Target, the FG-GAP repeat protein from Candidatus Venteria ishoeyi: MDGASQLGYDYFPALADLNWQINAVDDFNADGKPDLVWRNYASGDNAVWYMDNVTQLSYDYFPALGDVNWQITGTGDFNTDDKPDLLWRNGATGDNVVWYMDDTNRLGYEYFPVLPGENWRLVGR

Starting minibinder: QKKRSFKENADLLLMVHYFMQRAVALQLKAKKYGEKYKEYIEKEFRFLREEAKKNPDMREVLKEIFKEENPFLYEELFLQ

Predicted complex (target, then binder):
């Protein structure tokens, strides 16, 4: 698959599926430029769109999370490897989870305690 | 032209892609409900045109993308 396969034909059919929502932006492929993180709230699928400024270069999927009550709420470097990690919150339970990421590879995860002020600060990304 | 920071580019990307998703959703509603909800659909297209005017950088990016990728939205949003 070349980096241009999304242009034209596939690009807009993916946008036409309204279950896909942009939930985060960060530099996932370490090129110094922001990339878009999408989640499908019907299927639980996740994807990253690698961007060169406003031009999409390519995309990739990362591990799905089928329970769609889990919402991506932000990014940050929580294991100090200088790579974006993902913050999740379950809208049904109030649980918080971090996924430690290396680009699209999930290295591990941890549940975080629900702390009123800190959880709200992370959601506002 | 001044080079955009990471944050400025991130904000622009979010605005552009959020707008595109709303515009594509409206296009699908227009196909499905055309004459039945004509006034609502026209009102929503007017809203999107006004939103695009608020950010010239976003507007120019959207024009470039839609001109090539979605001629219907290009015409509807930028050639009124």
């Amino acid at each position: 698959m070349d980096g241009a396969s999304q242009l034209g034909y596939d690009y807009f059919p993916a946008l036409a599926d309204l279950n896909w929502q942009i939930n985060a932006v960060d530099d996932f492929n370490a090129d110094g430029k922001p990339d878009l993180v999408w989640r499908n709230y019907a299927s639980g699928d996740n994807a990253v769109w690698y961007m060169d400024n406003v031009t999409q270069l390519s995309y990739d999927y990362f591990p799905a999370l089928g329970d769609v009550n889990w919402q991506i709420t932000g990014t940050g470097d929580f294991n100090t490897d200088d790579k974006p990690d993902l913050l999740w919150r379950n809208g049904a339970t109030g649980d918080n989870v971090v996924w430690y990421m290396d680009d699209t590879n999930r290295l591990g995860y941890e549940y975080f305690p629900v702390l009123p002020g800190e959880n709200w600060r992370l959601v506002g990304r | 032209q001044k080079k955009r920071s990471f944050k400025e580019n991130a904000d622009l990307l979010l605005m552009v892609h959020y707008f595109m998703q709303r515009a594509v959703a409206l296009q699908l509603k227009a196909k499905k409900y055309g004459e039945k909800y004509k006034e609502y659909i026209e009102k929503e297209f007017r809203f999107l045109r006004e939103e695009a005017k608020k950010n010239p950088d976003m507007r120019e990016v959207l024009k470039e993308i839609f001109k090539e990728e979605n001629p219907f939205l290009y015409e509807e949003l930028f050639l009124q």

All structures and effects on binding described here were computed from a model's view of the interface, and none was measured.

## Variant 1: H17Y

The modelled interface after H17Y was plausibly more stable. In helix 1 of the binder, histidine had hydrogen-bonded to target Y11 and rested against L36 and W49. Tyrosine gave up the Y11 bond, kept the other contacts, reached M51 and V54, and hydrogen-bonded to the V54 backbone. A longer aromatic side chain with a polar tip probably suited this hydrophobic patch better. This variant became the parent sequence.

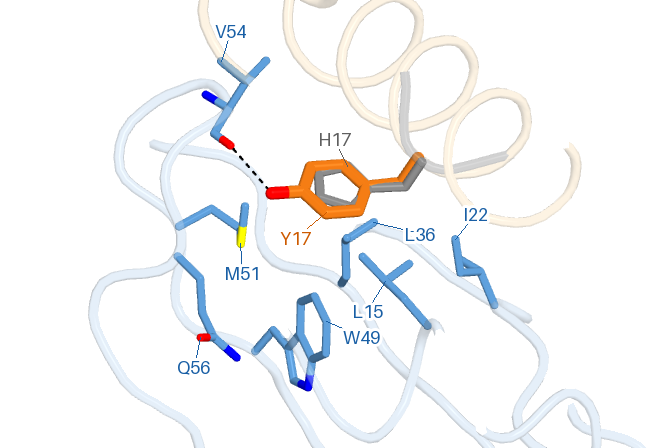
H17Y beside target L36, W49, M51 and V54, with the old side chain in gray, the new one in orange and target residues in blue. Throughout, dashed lines are the polar contacts of just the one model drawn; a bond that most other predictions lack is treated as absent in the text.

## Variant 2: L14I/Q21R

L14I/Q21R appeared to impair predicted binding severely. In the parent sequence, binder L14 touched target V25, and binder Q21 hydrogen-bonded to the backbone of target W20. The variant could not be placed reliably on the target, so there were no new contacts to show which helix 1 substitution did the damage. Both were dropped.

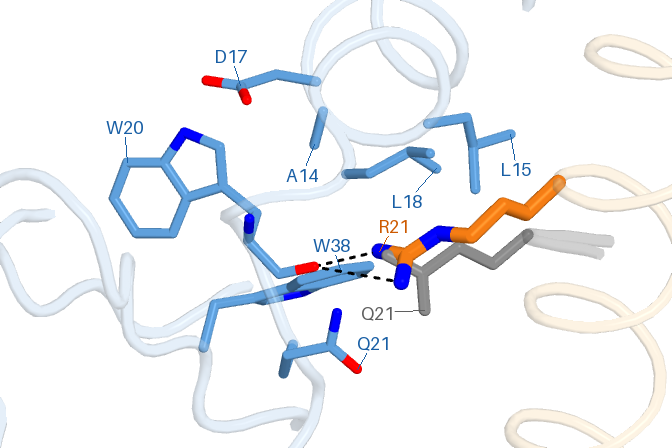
Binder Q21R beside target L15, D17, L18, W20 and W38.

## Variant 3: Q21K

Q21K against the parent sequence was roughly a tie in predicted binding. Lysine kept glutamine's hydrogen bond to the target W20 backbone, added bonds to the backbones of A14, L15 and D17, and lay against L15 and W38. An amine can donate to several backbone carbonyls, but the extra contacts brought no clear gain, perhaps because burying a charge has a cost. The binder kept Q21.

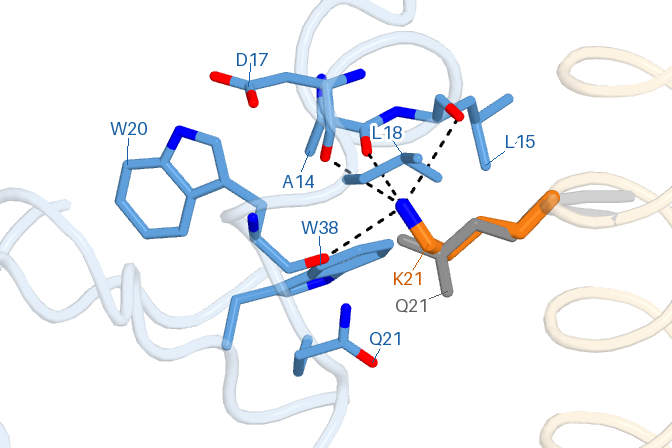
Binder Q21K among target A14, L15, D17, W20 and W38.

## Variant 4: E69W

With E69W, the binder was predicted to perform like the parent sequence. This helix 2 position traded a contact with target Y11 for contacts with Q6 and L15. Elsewhere, binder L14 reached target I22 and binder Q21 bonded to the target D17 backbone. The large ring seemed to be accommodated without net benefit, and it was not kept.

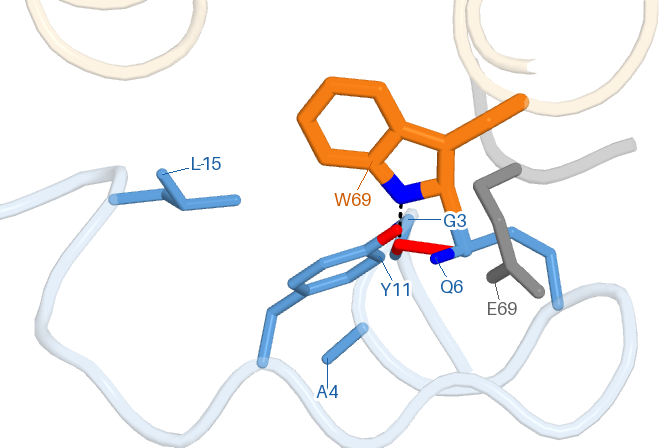
E69W near target Q6, Y11 and L15.

## Variant 5: F6R/A10G/Q27E

The interface after F6R/A10G/Q27E was predicted to be far less stable. In helix 1, F6 had lain against target D26, D27, G32, K33 and P34, while binder A10 touched target V25 and P34, and binder Q27 touched target L7. No dependable bound arrangement emerged for the variant, which was discarded. Losing the ring and the alanine methyl may have stripped this patch of its packing, and glycine can loosen a helix, but the three effects were not separated.

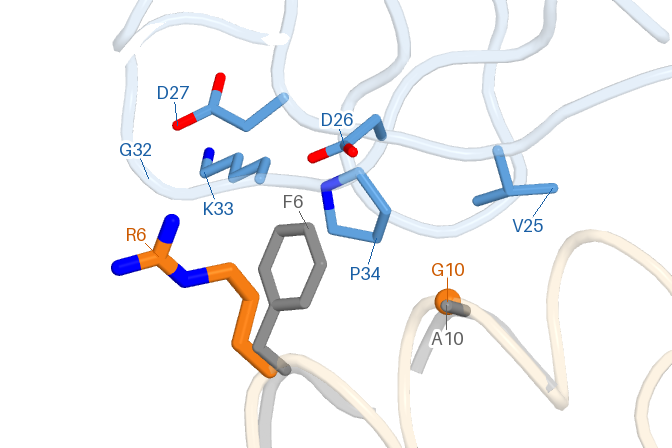
F6R and A10G with target V25, D26, D27, G32, K33 and P34.

## Variant 6: N9Q/V24Y

N9Q/V24Y appeared to improve computed binding. At binder position 9, glutamine touched target P34 just as asparagine had. Further along helix 1, valine had reached only target L15, whereas tyrosine spread across L7, G8, L15 and A16. Binder L14 also picked up target I22. The ring's wider coverage of the target loops offered a likely explanation, although neither substitution was tested alone. Both entered the parent sequence.

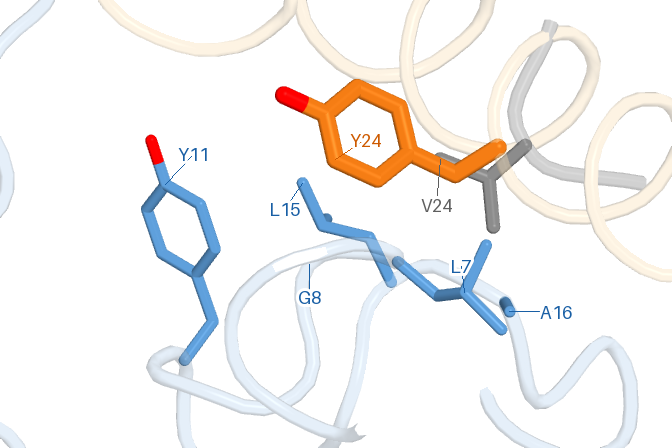
V24Y with target L7, G8, L15 and A16.

## Variant 7: F6Y

In predicted binding, F6Y and the parent sequence came out about even. Tyrosine kept the ring's contacts with target D27, G32, K33 and P34 and added a hydrogen bond to the D27 backbone, but no longer touched D26. Binder Y24 also lost target L7. This loop seemed to accept either aromatic ring, and F6 stayed.

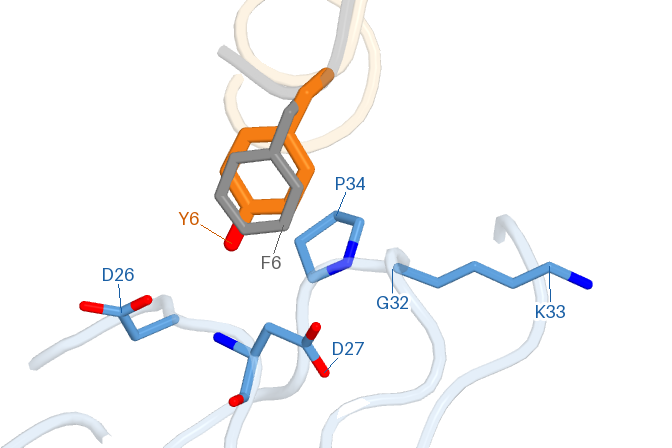
F6Y against target D26, D27, G32, K33 and P34.

## Variant 8: L13F/A25S

The binder carrying L13F/A25S was predicted to underperform the parent sequence by a wide margin. Binder L13 had nestled among target P34, L36, M51 and V54, and binder A25 had touched target L18. The variant gave no trustworthy complex and was set aside. Phenylalanine may have been too bulky for its site, or serine too polar beside a leucine, and the pair left both possibilities open.

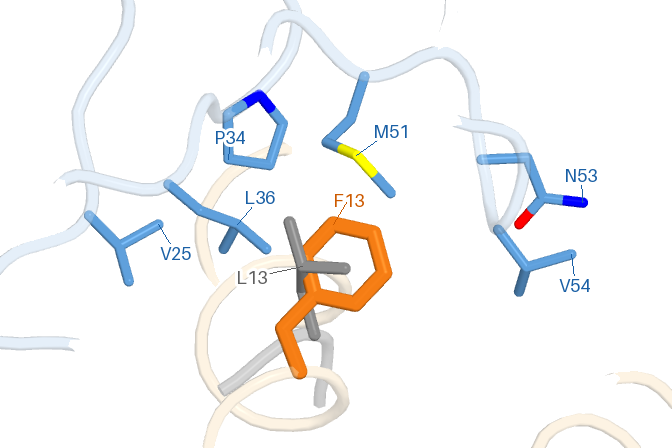
L13F among target P34, L36, M51 and V54.

## Variant 9: Q21L/A25L

After Q21L/A25L, the modelled interface was plausibly much less stable. Binder Q21 had hydrogen-bonded to the backbones of target D17 and W20 while touching L15, L18 and W38. Leucine, whose side chain cannot make such bonds, touched only A14 and L15. Binder position 25 moved from target L18 to L15, and binder M20 and Y24 both picked up target F12, suggesting that helix 1 had shifted. Lost polar anchoring, added bulk or both could have been responsible, and neither substitution was kept.

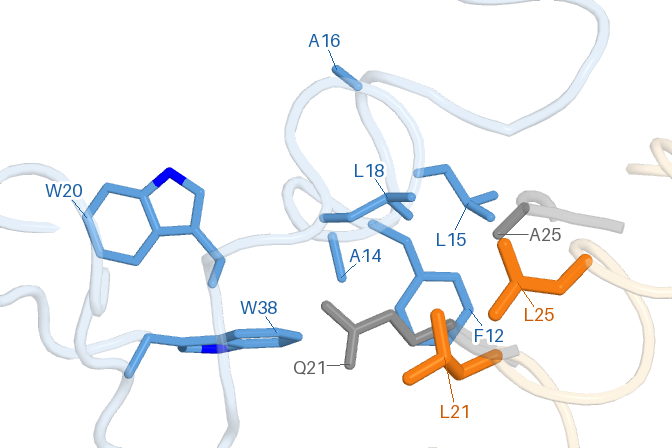
Q21L and A25L with target A14, L15, L18, W20 and W38.

## Variant 10: Q21Y/Y24F

Q21Y/Y24F appeared to weaken predicted binding greatly. Tyrosine at binder position 21 touched target L18 and bonded to its backbone, but lost glutamine's bonds to D17 and W20. Phenylalanine at position 24 met only target Y9, in place of L7, G8, L15 and A16. Contacts changed elsewhere along helix 1 too, so a bulky residue at 21 or the missing hydroxyl at 24 may have reseated it. The parent sequence stood.

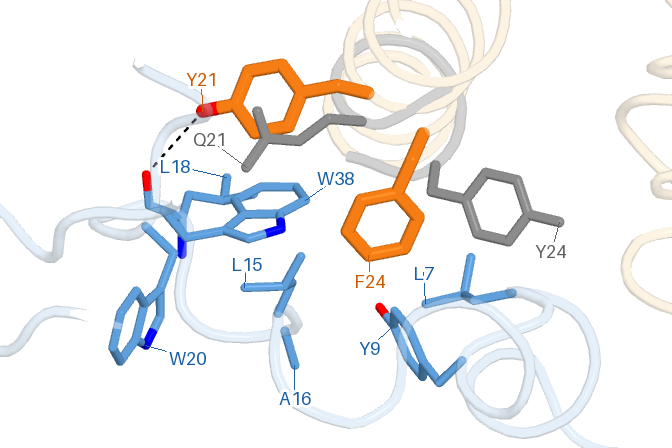
Q21Y and Y24F near target Y9, L15, A16, L18 and W20.

## Variant 11: V61I

Comparing V61I with the parent sequence gave a near tie in computed binding. Valine and isoleucine at this helix 2 position both leaned on target V54. The extra carbon found no new partner, and V61 was retained.

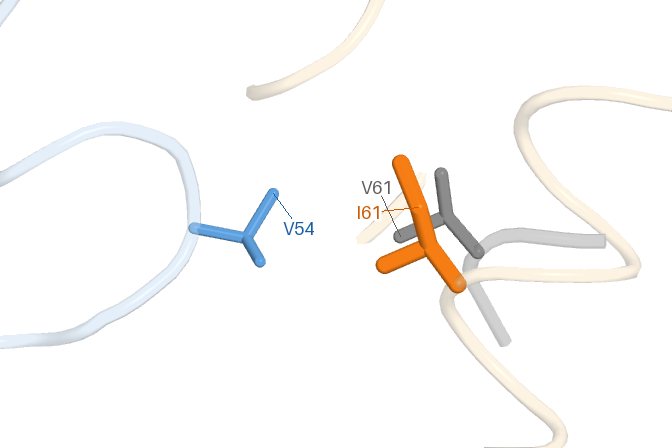
V61I next to target V54.

## Variant 12: L13F/L14Q

With L13F/L14Q, the binder fell far short of the parent sequence in the prediction. Phenylalanine at 13 kept target P34, M51 and V54 but exchanged L36 for N53. Glutamine at 14 touched target I22 and V25, as leucine had. This second large loss involving L13F suggested that the ring fitted poorly near target L36, though it had come with another substitution both times. The variant was dropped.

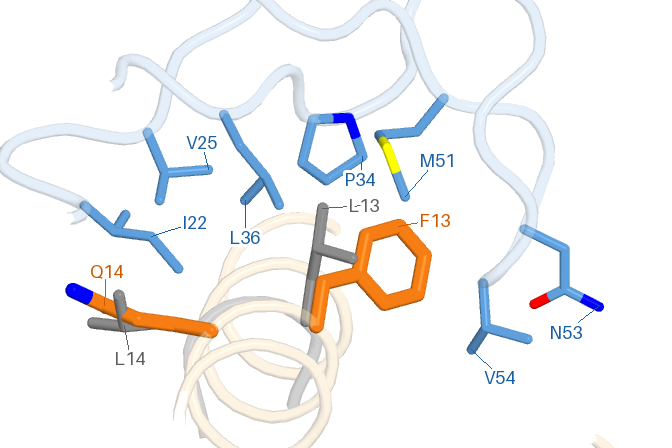
L13F and L14Q with target I22, V25, P34, L36, N53 and V54.

## Variant 13: F6Y/Q27K

The predicted interface after F6Y/Q27K was plausibly as stable as before. Tyrosine again bonded to the target D27 backbone and gave up D26. Lysine at binder position 27 lost glutamine's contact with target L7 and found no lasting replacement. Since F6Y alone had also changed little, that contact was probably dispensable. Neither substitution was carried forward.

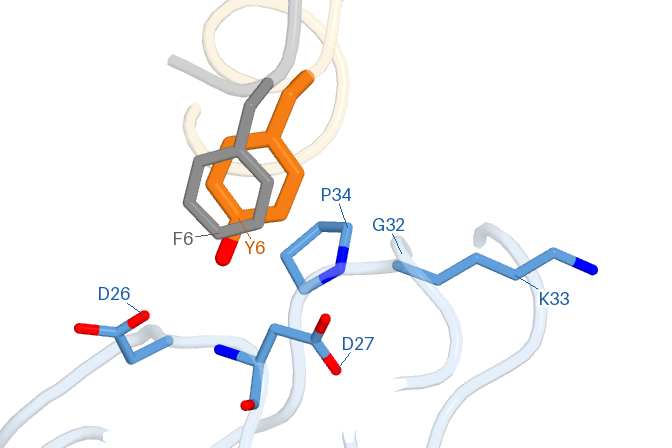
F6Y beside target D26, D27, G32, K33 and P34.

## Variant 14: L13M/I65E

L13M/I65E appeared to impair modelled binding. Methionine kept leucine's contacts with target P34, L36, M51 and V54 and added N53. In helix 2, binder I65 had rested on target V54, whereas glutamate made no persistent contact. Replacing a hydrophobic neighbour of V54 with a charge could explain the loss, but so could methionine's greater flexibility. The pair was not kept.

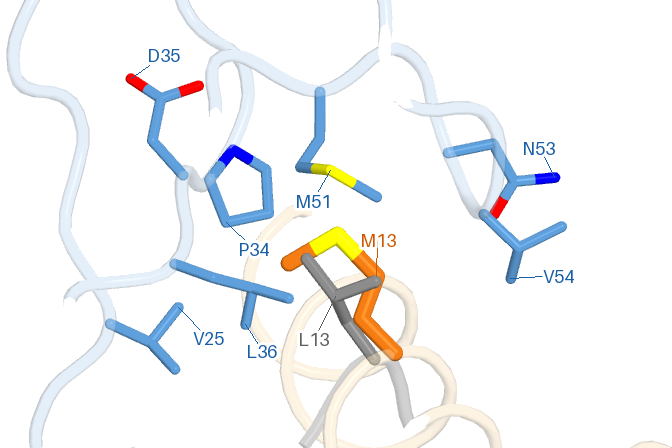
L13M among target P34, L36, M51, N53 and V54.

## Variant 15: L13I/L14K/Y37L

Between L13I/L14K/Y37L and the parent sequence, the advantage in predicted binding went to the variant. Isoleucine at 13 held on to target P34, L36 and V54 and exchanged M51 for N53. Lysine at 14 still lay against target I22 and V25, presumably through its aliphatic stem. Binder position 37, later in helix 1, had no consistent target contact before or after. These small differences did not explain the gain or single out a substitution. All three joined the parent sequence.

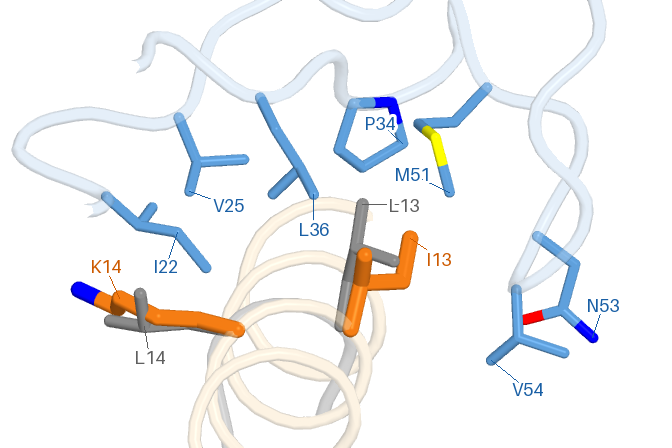
L13I and L14K with target I22, V25, P34, L36, M51, N53 and V54.

## Variant 16: F6E/Q9D

The F6E/Q9D binder was predicted to perform far below the parent sequence. Binder F6 and Q9 had both touched target P34, with the ring also covering D26, D27, G32 and K33. The variant could not be positioned with confidence and was discarded. It had lost an aromatic surface and brought negative charge near two target aspartates, either of which could have hurt.

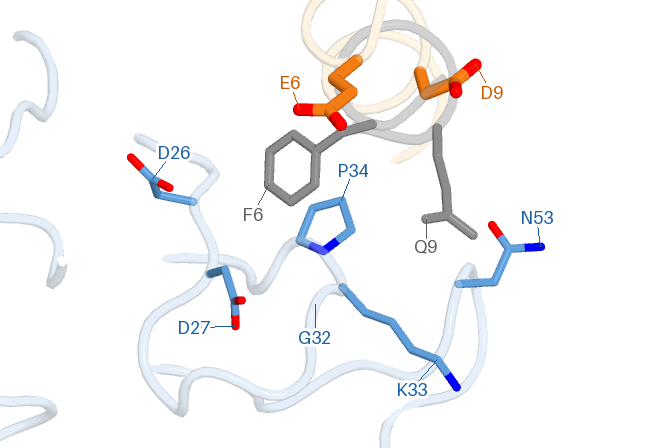
F6E and Q9D near target D26, D27, K33 and P34.

## Variant 17: F6V/A10D

The computed interface after F6V/A10D was plausibly far less stable. Again no reliable complex emerged, so only the old contacts offered clues. Valine was probably too small to cover the target loop as binder F6 had, and aspartate put a charge where binder A10 had met the nonpolar target residues V25 and P34. Their separate costs were unknown, and both were dropped.

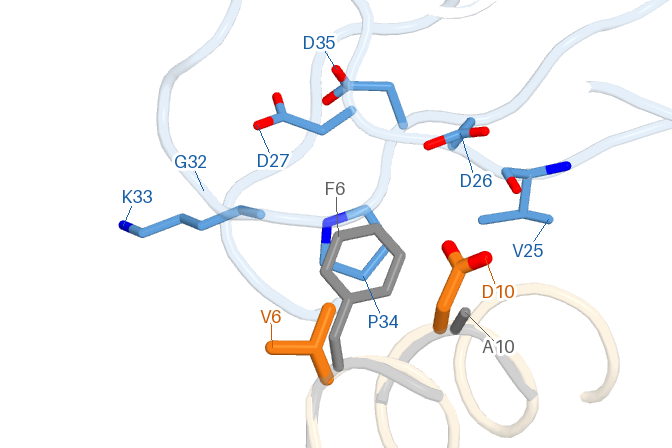
F6V and A10D, with the variant overlaid on the parent's pose, beside target V25, D26, D27 and P34.

## Variant 18: Q9W/K14R

Q9W/K14R appeared to strengthen predicted binding. Glutamine at binder position 9 had touched only target P34, while tryptophan spanned P34, N53 and V54. Arginine at 14 kept target I22 and V25 and added a hydrogen bond to the I22 backbone. Nearby, binder I13 moved from target N53 to M51, and binder Y17 lost its packing against target V54 but kept the backbone bond. The broad ring and the new hydrogen bond may both have helped, and the two substitutions were kept together.

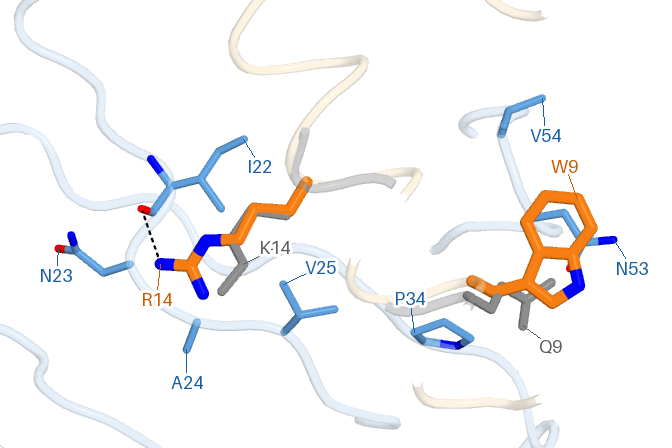
Q9W and K14R with target I22, V25, P34, N53 and V54.

## The resulting design

Variant 18 was the best design overall, differing from the start by N9W/L13I/L14R/H17Y/V24Y/Y37L. It was predicted to bind far better than the starting minibinder, and its interface was modelled with confidence.

Final sequence: QKKRSFKEWADLIRMVYYFMQRAYALQLKAKKYGEKLKEYIEKEFRFLREEAKKNPDMREVLKEIFKEENPFLYEELFLQ

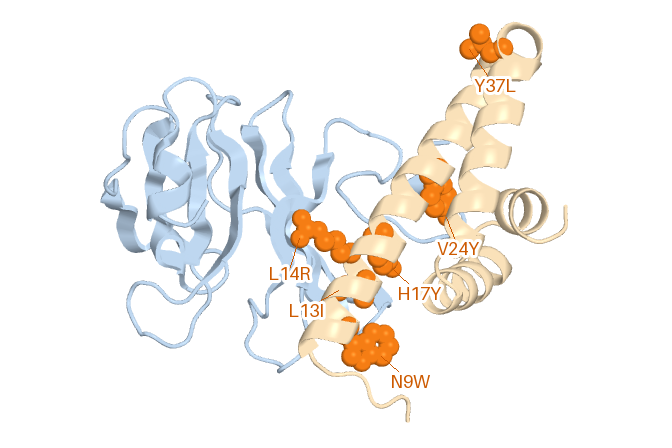
The whole final complex, with the target in pale blue, the binder in pale orange and side chains that differ from the start as orange spheres.

## What the predictions favored

The predictions favored an interface carried by one face of binder helix 1, with hydrophobic support from helix 2 at target V54. Around target P34, they preferred phenylalanine or tyrosine at binder position 6, and the best design paired this with a broad tryptophan at 9 and a small alanine at 10. The hydrophobic patch around target L36, M51 and V54 suited leucine or isoleucine at 13 and tyrosine at 17, the only improvement traced to a single substitution.

Side chains that combined packing with a hydrogen bond to the target backbone recurred in the best design: arginine at 14, tyrosine at 17 and glutamine at 21, where lysine did about as well. Tyrosine at 24 and alanine at 25 covered the loop holding target L15, A16 and L18. Extra contacts alone did not ensure a predicted gain, and larger side chains at 61 and 69 made little difference.

The changes to avoid were all inferred from variants with several substitutions. The predictions disfavored losing the ring at binder position 6, glycine at 10, acidic residues at 6, 9, 10 or 65, phenylalanine at 13, leucine, tyrosine or arginine at 21, and serine or leucine at 25.